The target is a T7SS effector LXG polymorphic toxin from Eubacteriales, possibly a single domain of it.

Target sequence: MKLLPMGIGGDVHEGALCKRLHIYIDKTISQLEQIHTQVKNIQKSIEAIIALEDAFKGKTANSIRTFYQEVHMPFLLFLEGFIMN

Starting binder sequence: MDEKKLKELKIAADFAEKFNKKAKKAIIKAMKDAENSPDEDSEEEMEILKAELNVAKQFEKLFKSVKKFLKDVKEFEKEVS

In silico complex, binder last:
């Protein structure tokens, strides 16, 4: 809502709000870029783990792999979809 | 920002974080077991476990970044309302 009581300066307050909005937007974009980079790095690390498990044997400790496939990977895909918005 | 999407992100992140804590504990226990009772595959298993622990730690950093993002969005919305 831009209908503020006209105190001292009037339009000075609107200019300050526009500047703060630009700072907020820039900060938010930077945070989302950092998060996206973190997601990509984790995806690469998980792919490397799966490749190691396949190369060494098909029967390593499987319960931990289930955590990554059933919870972690869906969360990363959800988060990536959120960022692309 | 869509408020519904922000709520969905928080719920998903909290859920994933809870499971990541369980996974990290299980990985650490498996590493201790492999150290204390080595077998034929212990070297290979340890390398996989170390890589899995690294991923769990990367997730911890990710959850912190997501929480800060959500906090900063909420703080700004409060400031402009």
């Amino acid at each position: 809502m831009k209908l503020l009581p006209m105190g001292i300066g009037g339009d000075v307050h609107e200019g300050a709000l526009c500047k703060r909005l630009h700072i907020y937007i820039d900060k938010t974009i930077s945070q989302l870029e950092q998060i996206h980079t973190q997601v990509k790095n984790i995806q690469k690390s998980i792919e490397a783990i799966i490749a190691l498990e396949d190369a060494f044997k098909g029967k390593t400790a499987n319960s931990i792999r289930t955590f990554y496939q059933e919870v972690h990977m869906p969360f990363l895909l959800f988060l990536e979809g959120f960022i692309m918005n | 920002m869509d408020e519904k999407k922000l709520k969905e992100l928080k719920i998903a992140a909290d859920f994933a974080e809870k499971f990541n804590k369980k996974a990290k504990k299980a990985i650490i226990k498996a590493m201790k077991d492999a150290e204390n009772s080595p077998d034929e595959d212990s070297e290979e298993e340890m390398e996989i476990l170390k890589a899995e622990l690294n991923v769990a730690k990367q997730f911890e950093k990710l959850f912190k970044s997501v929480k800060k993002f959500l906090k900063d969005v909420k703080e700004f919305e409060k400031e402009v309302s």

All structures and binding changes below are computed predictions, and none has been confirmed by measurement.

## Candidate 1: F15V + L53A + E79S

The F15V + L53A + E79S variant is predicted to bind about as tightly as the starting design, which remains the incumbent. Binder position 15 gives up its contact with target Val71, while Ala53 only brushes target Tyr68. At binder position 79, uncharged serine cannot keep the glutamate's salt bridge to target Arg20. Neither lost interaction appears essential.

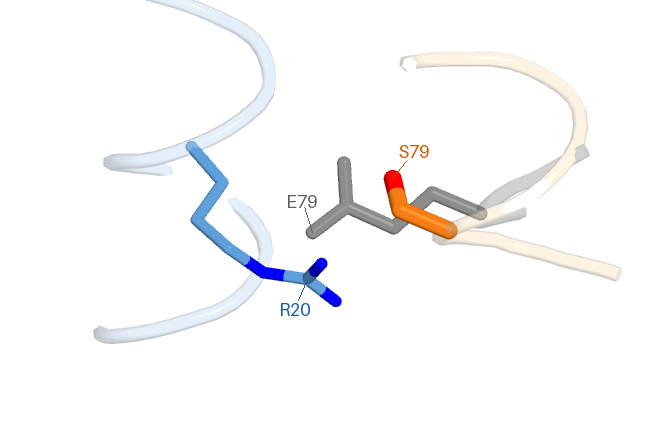
E79S beside target Arg20, with the old side chain gray, the new one orange and target residues blue. Dashes in these pictures mark polar contacts in a single prediction; a bond that most other predictions lack is treated as absent in the text.

## Candidate 2: F59Y + F69G

Once F59Y + F69G is introduced, the predicted interaction weakens sharply. Binder Tyr59 retains the phenylalanine's contacts with target Ile42, His72 and Leu76 and adds Tyr68. Binder Phe69 lies against target Thr28, Gln31, Leu32 and Phe82, whereas glycine merely grazes Gln31. Removing that ring, and putting flexible glycine in a helix, is the likelier cause, although the new hydroxyl at 59 may also cost something.

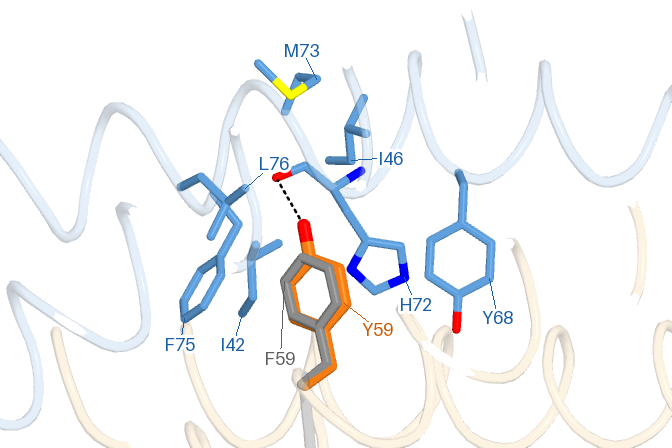
F59Y among target Ile42, Tyr68, His72 and Leu76.

## Candidate 3: A56W + F59Q

If A56W + F59Q is engineered into the binder, the target is expected to find it a looser partner. Despite its bulk, binder Trp56 makes no more than alanine's glancing contact with target Tyr68. Binder Gln59 gains a hydrogen bond to target His72 but lets go of Leu76. A polar amide may be a poor exchange for a ring in these largely hydrophobic surroundings.

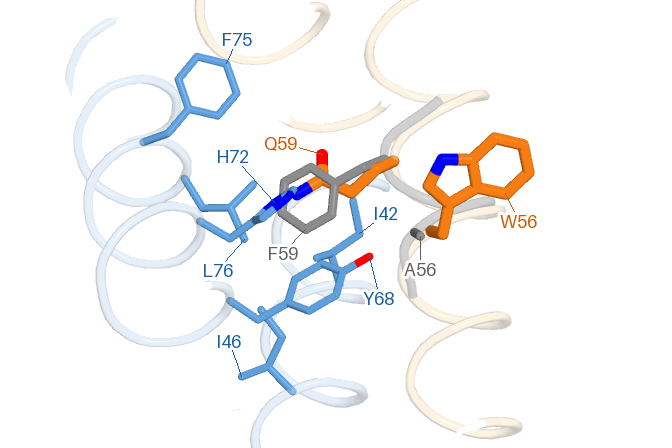
F59Q and A56W near target Ile42, Tyr68, His72 and Leu76.

## Candidate 4: A13T + A23T

With A13T + A23T, the design becomes a tighter binder in the prediction and takes over as the incumbent. Both substitutions lie in the first helix. Binder Thr13 meets target Phe75 as alanine does, while binder Thr23 extends beyond target Phe67 to Tyr68 and His72. Binder Phe19 also reaches target His72. The slightly larger side chains may fill space better, but neither is tested alone.

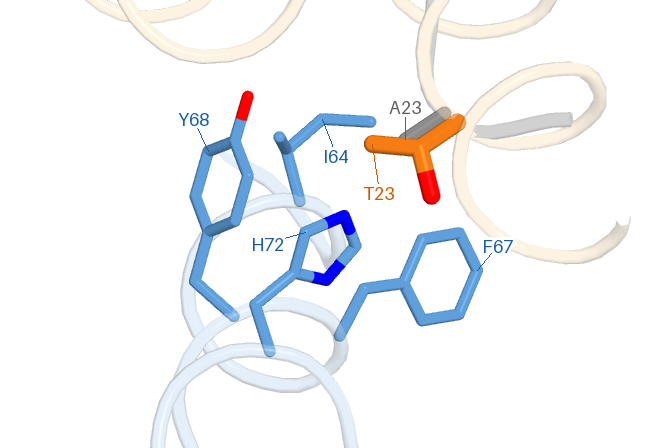
A23T beside target Phe67, Tyr68 and His72.

## Candidate 5: K5S + V73N

Assessed with K5S + V73N, the binder is predicted to perform like the incumbent, which stays. Binder Ser5 still rests against target Phe82, so lysine's length and charge seem unnecessary. Binder Asn73 turns valine's marginal contact with target Tyr24 into a hydrogen bond, with no evident net benefit.

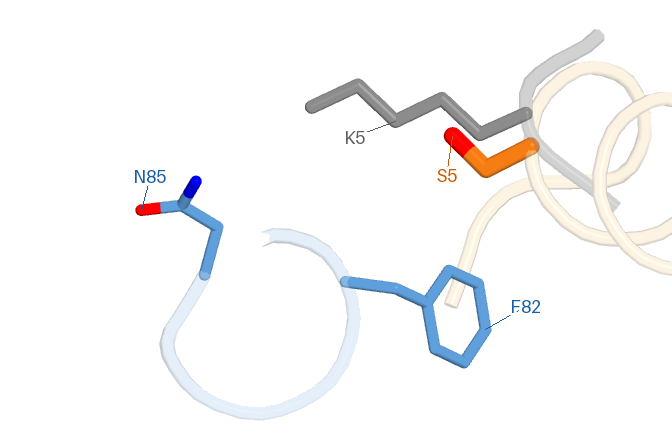
K5S near target Phe82 and Asn85.

## Candidate 6: E43K + V73S

For E43K + V73S, predicted binding is essentially unchanged, and neither substitution is kept. Binder position 43 has no persistent target contact with either charge. Binder Ser73, like valine, only skims target Tyr24. Such peripheral positions appear to tolerate quite different chemistry.

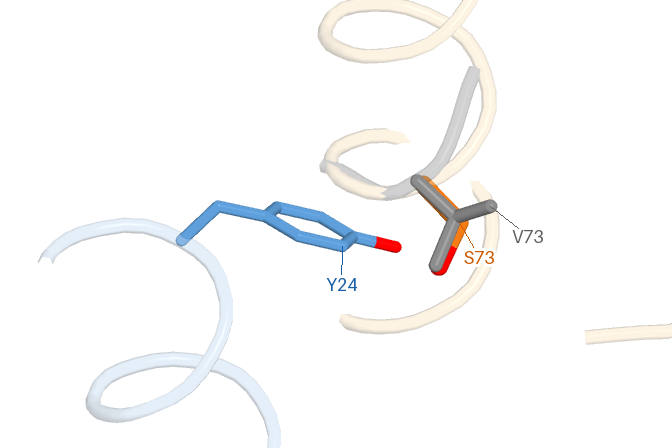
V73S beside target Tyr24.

## Candidate 7: K61T + E79Q

The K61T + E79Q variant is modelled to bind about as tightly as the incumbent and is set aside. Binder position 61 stays at the fringe of target Gln38. Binder Gln79 replaces the salt bridge to target Arg20 with a neutral hydrogen bond. Together with the earlier serine, this suggests that the charge adds little, as is common for ion pairs exposed to water.

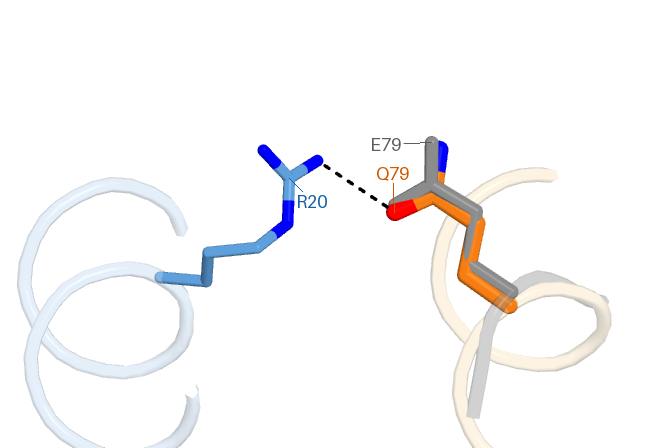
E79Q beside target Arg20.

## Candidate 8: E52S + V73N

Once E52S + V73N is introduced, the computed interaction weakens. Binder Ser52 keeps the backbone hydrogen bond to target Tyr68 but is too short to reach Ile49 and Ile64. Binder Asn73 again bonds to target Tyr24, and its tolerance in candidate 5 points to E52S as the cause. The packing supplied by glutamate's carbon chain apparently outweighs any repulsion from nearby target Glu53.

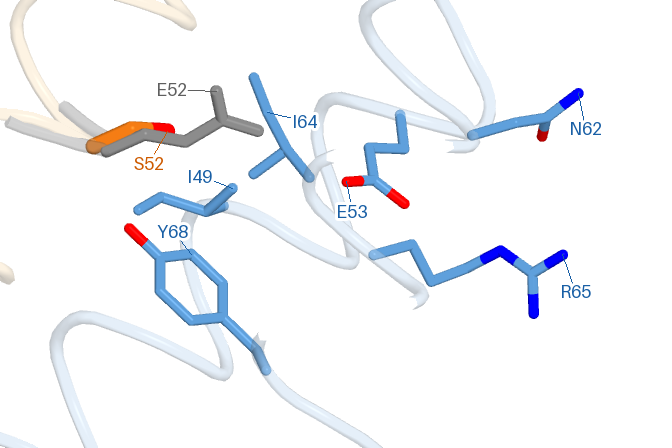
E52S among target Ile49, Glu53, Ile64 and Tyr68.

## Candidate 9: M1K + E45D

With M1K + E45D, the target is predicted to find the binder a far looser partner. The binder's terminal Met1 lies on target Phe82, whereas lysine instead bonds to the backbone of target Asn85. Binder position 45 has no lasting target contact in either form. Lost hydrophobic cover and aspartate's poorer helix propensity could contribute, but the contacts do not explain so large a drop.

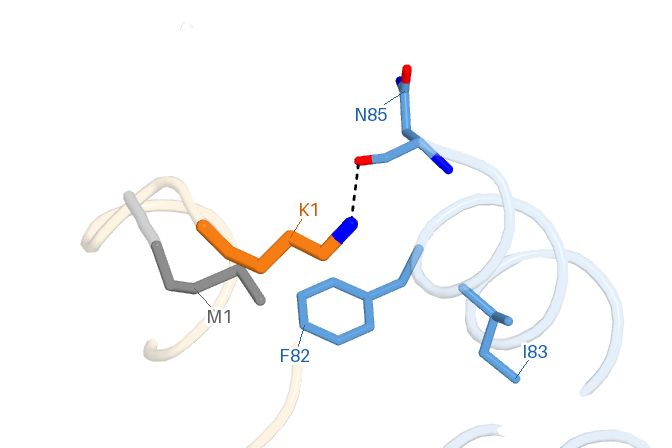
M1K near target Phe82, Ile83 and Asn85.

## Candidate 10: V55A + V66R

Once V55A + V66R is introduced, the design becomes a much weaker binder in the model. Binder Val55 nestles among target Ser45, Ile46, Ile49 and Tyr68, which alanine can scarcely reach. Binder Val66 sits against target Ile35 and Leu79, while arginine retains only a faint contact with Ile35. One substitution probably leaves a cavity, and the other brings a long, charged side chain to a nonpolar patch. Either could account for the loss.

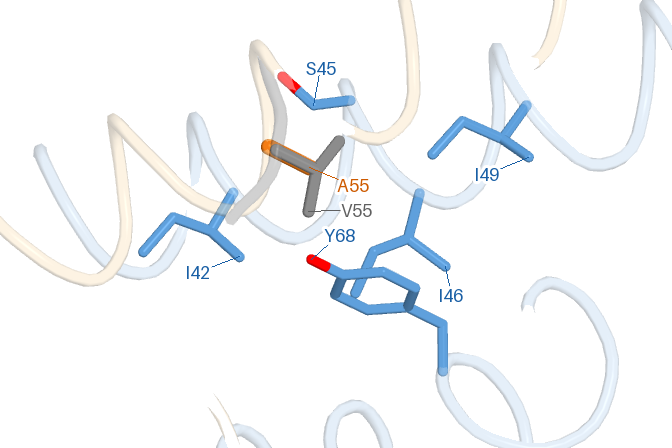
V55A among target Ser45, Ile46, Ile49 and Tyr68.

## Candidate 11: F19Y + T23S + E47I

Assessed with F19Y + T23S + E47I, the binder is expected to match the incumbent, which is retained. Binder Tyr19 preserves the ring's contacts with target Phe67, Val71 and His72. Binder Ser23 keeps target Phe67 but loses Tyr68 and His72, and binder Ile47 only grazes target Leu52 and Phe56. Threonine's extra contacts may therefore be dispensable, which cautions against crediting them for the gain in candidate 4.

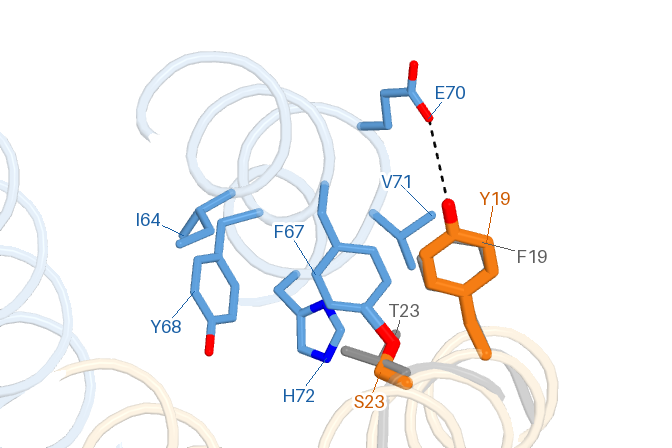
F19Y and T23S near target Phe67, Tyr68, Val71 and His72.

## Candidate 12: L9I + L49S + V80N

For L9I + L49S + V80N, predicted binding deteriorates. Binder Ile9 meets target Phe78 and Phe82 just as leucine does. Binder position 49 stays clear of the target, and binder Asn80 gains only a light touch on target Arg20. These contacts offer no clear explanation, although all three new residues are generally less favorable in a helix.

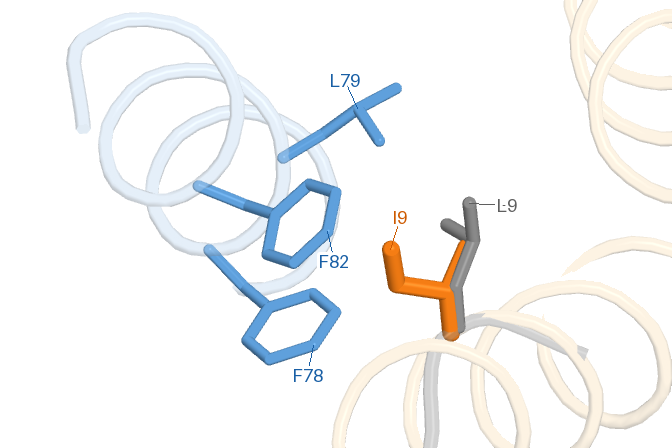
L9I beside target Phe78, Leu79 and Phe82.

## Candidate 13: F59M + F63I

The F59M + F63I variant is predicted to bind less tightly than the incumbent. Binder Met59 keeps target Ile42, His72 and Leu76 and adds Phe75, but binder Ile63 loses the phenylalanine's hold on Phe75. That lost contact may matter, or flexible methionine may fill the site less well than a flat ring.

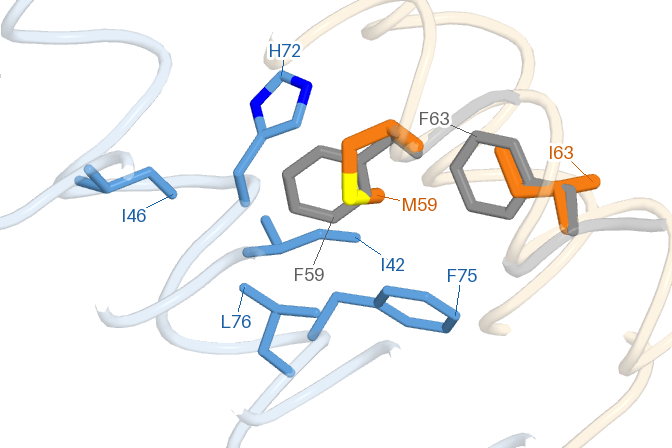
F59M and F63I near target Ile42, His72, Phe75 and Leu76.

## Candidate 14: L62I + F63Y

Once L62I + F63Y is introduced, the modelled interaction weakens. Binder Ile62 keeps target Gln38, Val39 and Ile42 but no longer reaches Leu79. Binder Tyr63 stays against target Phe75, now carrying a polar hydroxyl. Isoleucine branches closer to the backbone than leucine, which may keep it from spanning this hydrophobic site, though the tyrosine could share the blame.

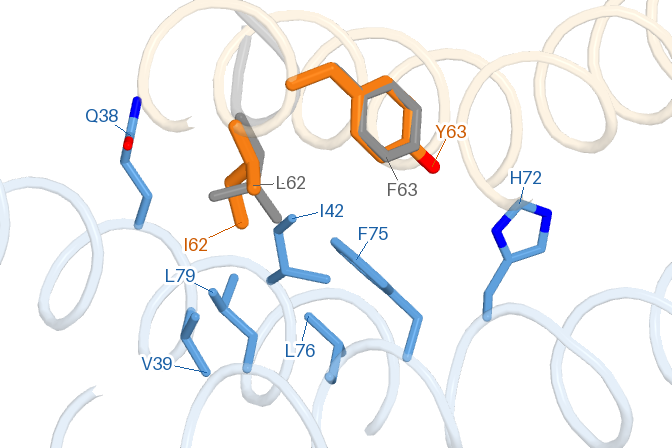
L62I and F63Y near target Val39, Ile42, Phe75 and Leu79.

## Candidate 15: L6F + V73L

If L6F + V73L is engineered in, the target is expected to find the binder a looser partner. Binder Phe6 takes over leucine's contact with target Phe82, and binder Leu73 settles more fully against target Tyr24. However, binder Met1, Phe69 and Phe76 lose target Phe82, Thr28 and Leu21, respectively. The added bulk may displace neighbors that already fit well.

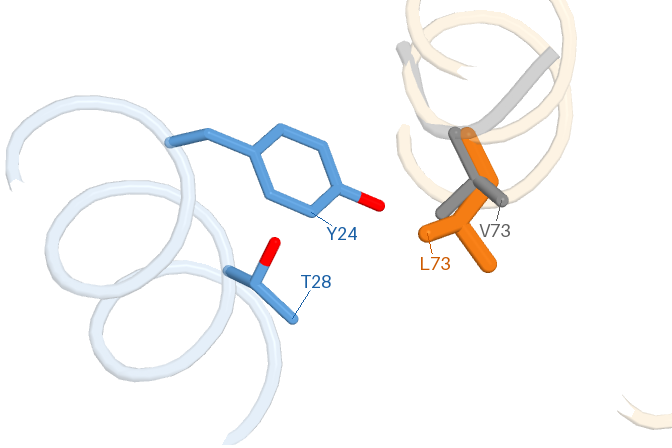
V73L beside target Tyr24 and Thr28.

## Candidate 16: S37A + S65N + V73N

With S37A + S65N + V73N, the design becomes a tighter predicted binder and the new incumbent. Binder position 37, in the loop, makes no regular target contact before or after. Binder Asn65 preserves serine's hydrogen bond to target Gln38, while Asn73 has no stable partner in this model. The contacts leave the improvement unexplained, and no substitution can be singled out.

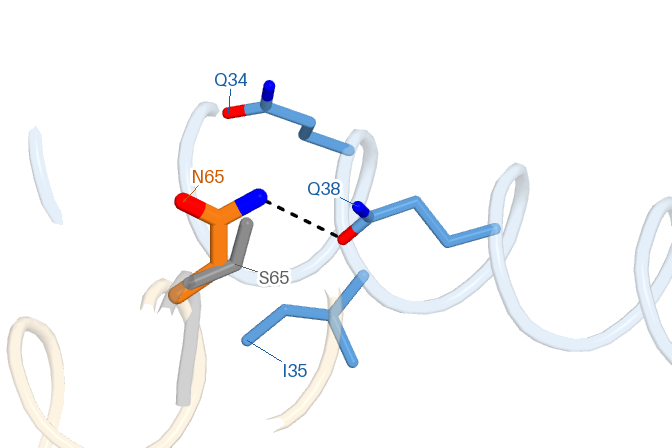
S65N near target Gln34, Ile35 and Gln38.

## Candidate 17: L62M + F63L

Assessed with L62M + F63L, the binder is predicted to outperform the incumbent and replaces it. Binder Met62 gives up target Ile35, keeps Gln38, Val39, Ile42 and Leu79, and gains Phe75 and Leu76. Binder Leu63 maintains the contact with target Phe75, which binder Phe59 now also reaches. Unbranched methionine plausibly fits deeper between the target helices, perhaps helped by its smaller neighbor, but the two act only as a pair here.

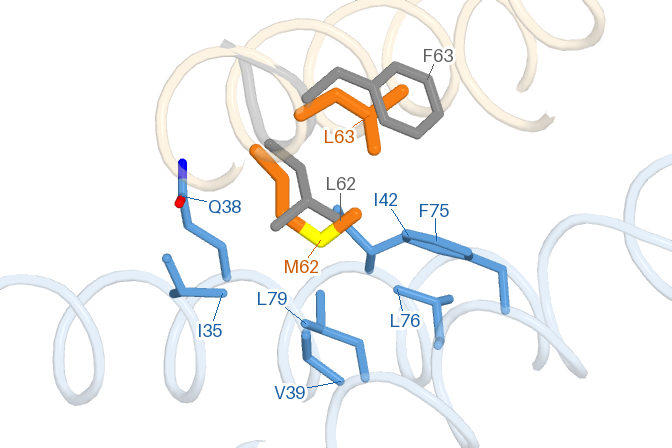
L62M and F63L among target Val39, Ile42, Phe75, Leu76 and Leu79.

## Candidate 18: F15Y + V66R

For F15Y + V66R, predicted binding deteriorates severely. The complex cannot be modelled reliably, so no new contacts can be assigned. In the incumbent, binder Phe15 only brushes target Val71, whereas binder Val66 lies against target Ile35 and Leu79. Both candidates containing V66R fall steeply, which implicates the arginine without isolating it.

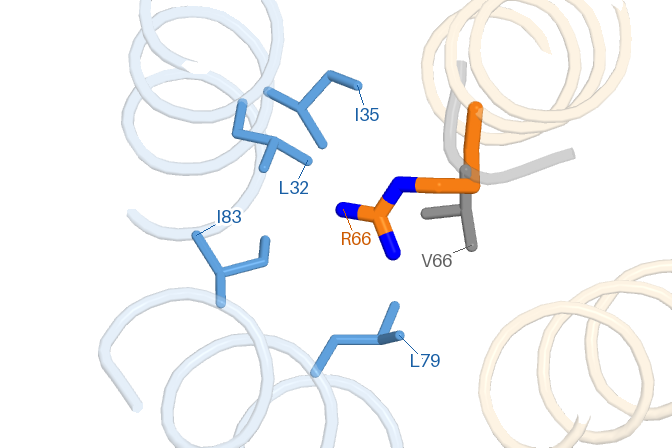
V66R near target Leu32, Ile35, Leu79 and Ile83.

## What the target favors

The best design is candidate 17, which carries A13T + A23T + S37A + L62M + F63L + S65N + V73N. It has a confidently modelled interface and is predicted to bind far better than the starting design.

Final binder sequence: MDEKKLKELKIATDFAEKFNKKTKKAIIKAMKDAENAPDEDSEEEMEILKAELNVAKQFEKMLKNVKKFLKDNKEFEKEVS

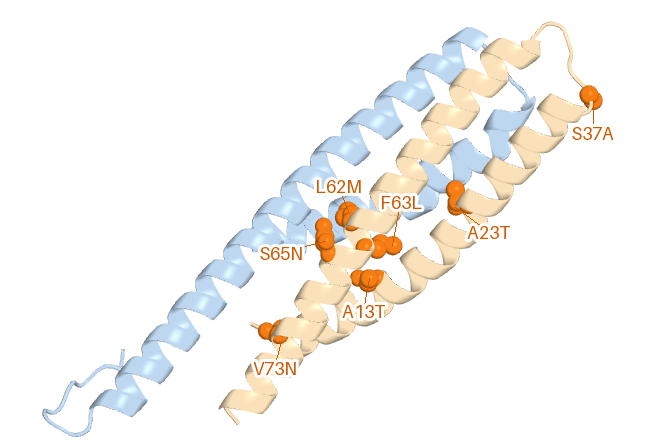
The final complex, with the target pale blue, the binder pale orange and side chains that differ from the start as orange spheres.

The predictions favor a closely fitted hydrophobic strip along the binder's second helix. It includes valine at 55 against target Ile46 and Ile49, phenylalanine at 59 against Ile42 and Leu76, and the Met62 and Leu63 pair around Phe75. It continues with valine at 66 against target Ile35 and Leu79, and phenylalanine at 69 against Leu32 and Phe82. Binder position 52 appears to need enough length to reach target Ile49 and Ile64.

The first helix covers the target's aromatic residues. Binder Met1, Leu6 and Leu9 surround target Phe82, while a ring at 19 and a small side chain at 23 meet Phe67. Threonines at binder positions 13 and 23 are favored together. Polar residues suit the margins, including binder Asn65 by target Gln38 and Asn73 by Tyr24, while the charge at binder position 79 appears optional.

Since the substitutions come in groups, these assignments remain inferences. The predictions disfavor shrinking binder positions 52, 55 or 69, replacing Phe59, placing a positive charge at 1 or 66, and adding bulk at 6 and 73 together. A new hydrogen bond does not appear to make up for lost hydrophobic packing.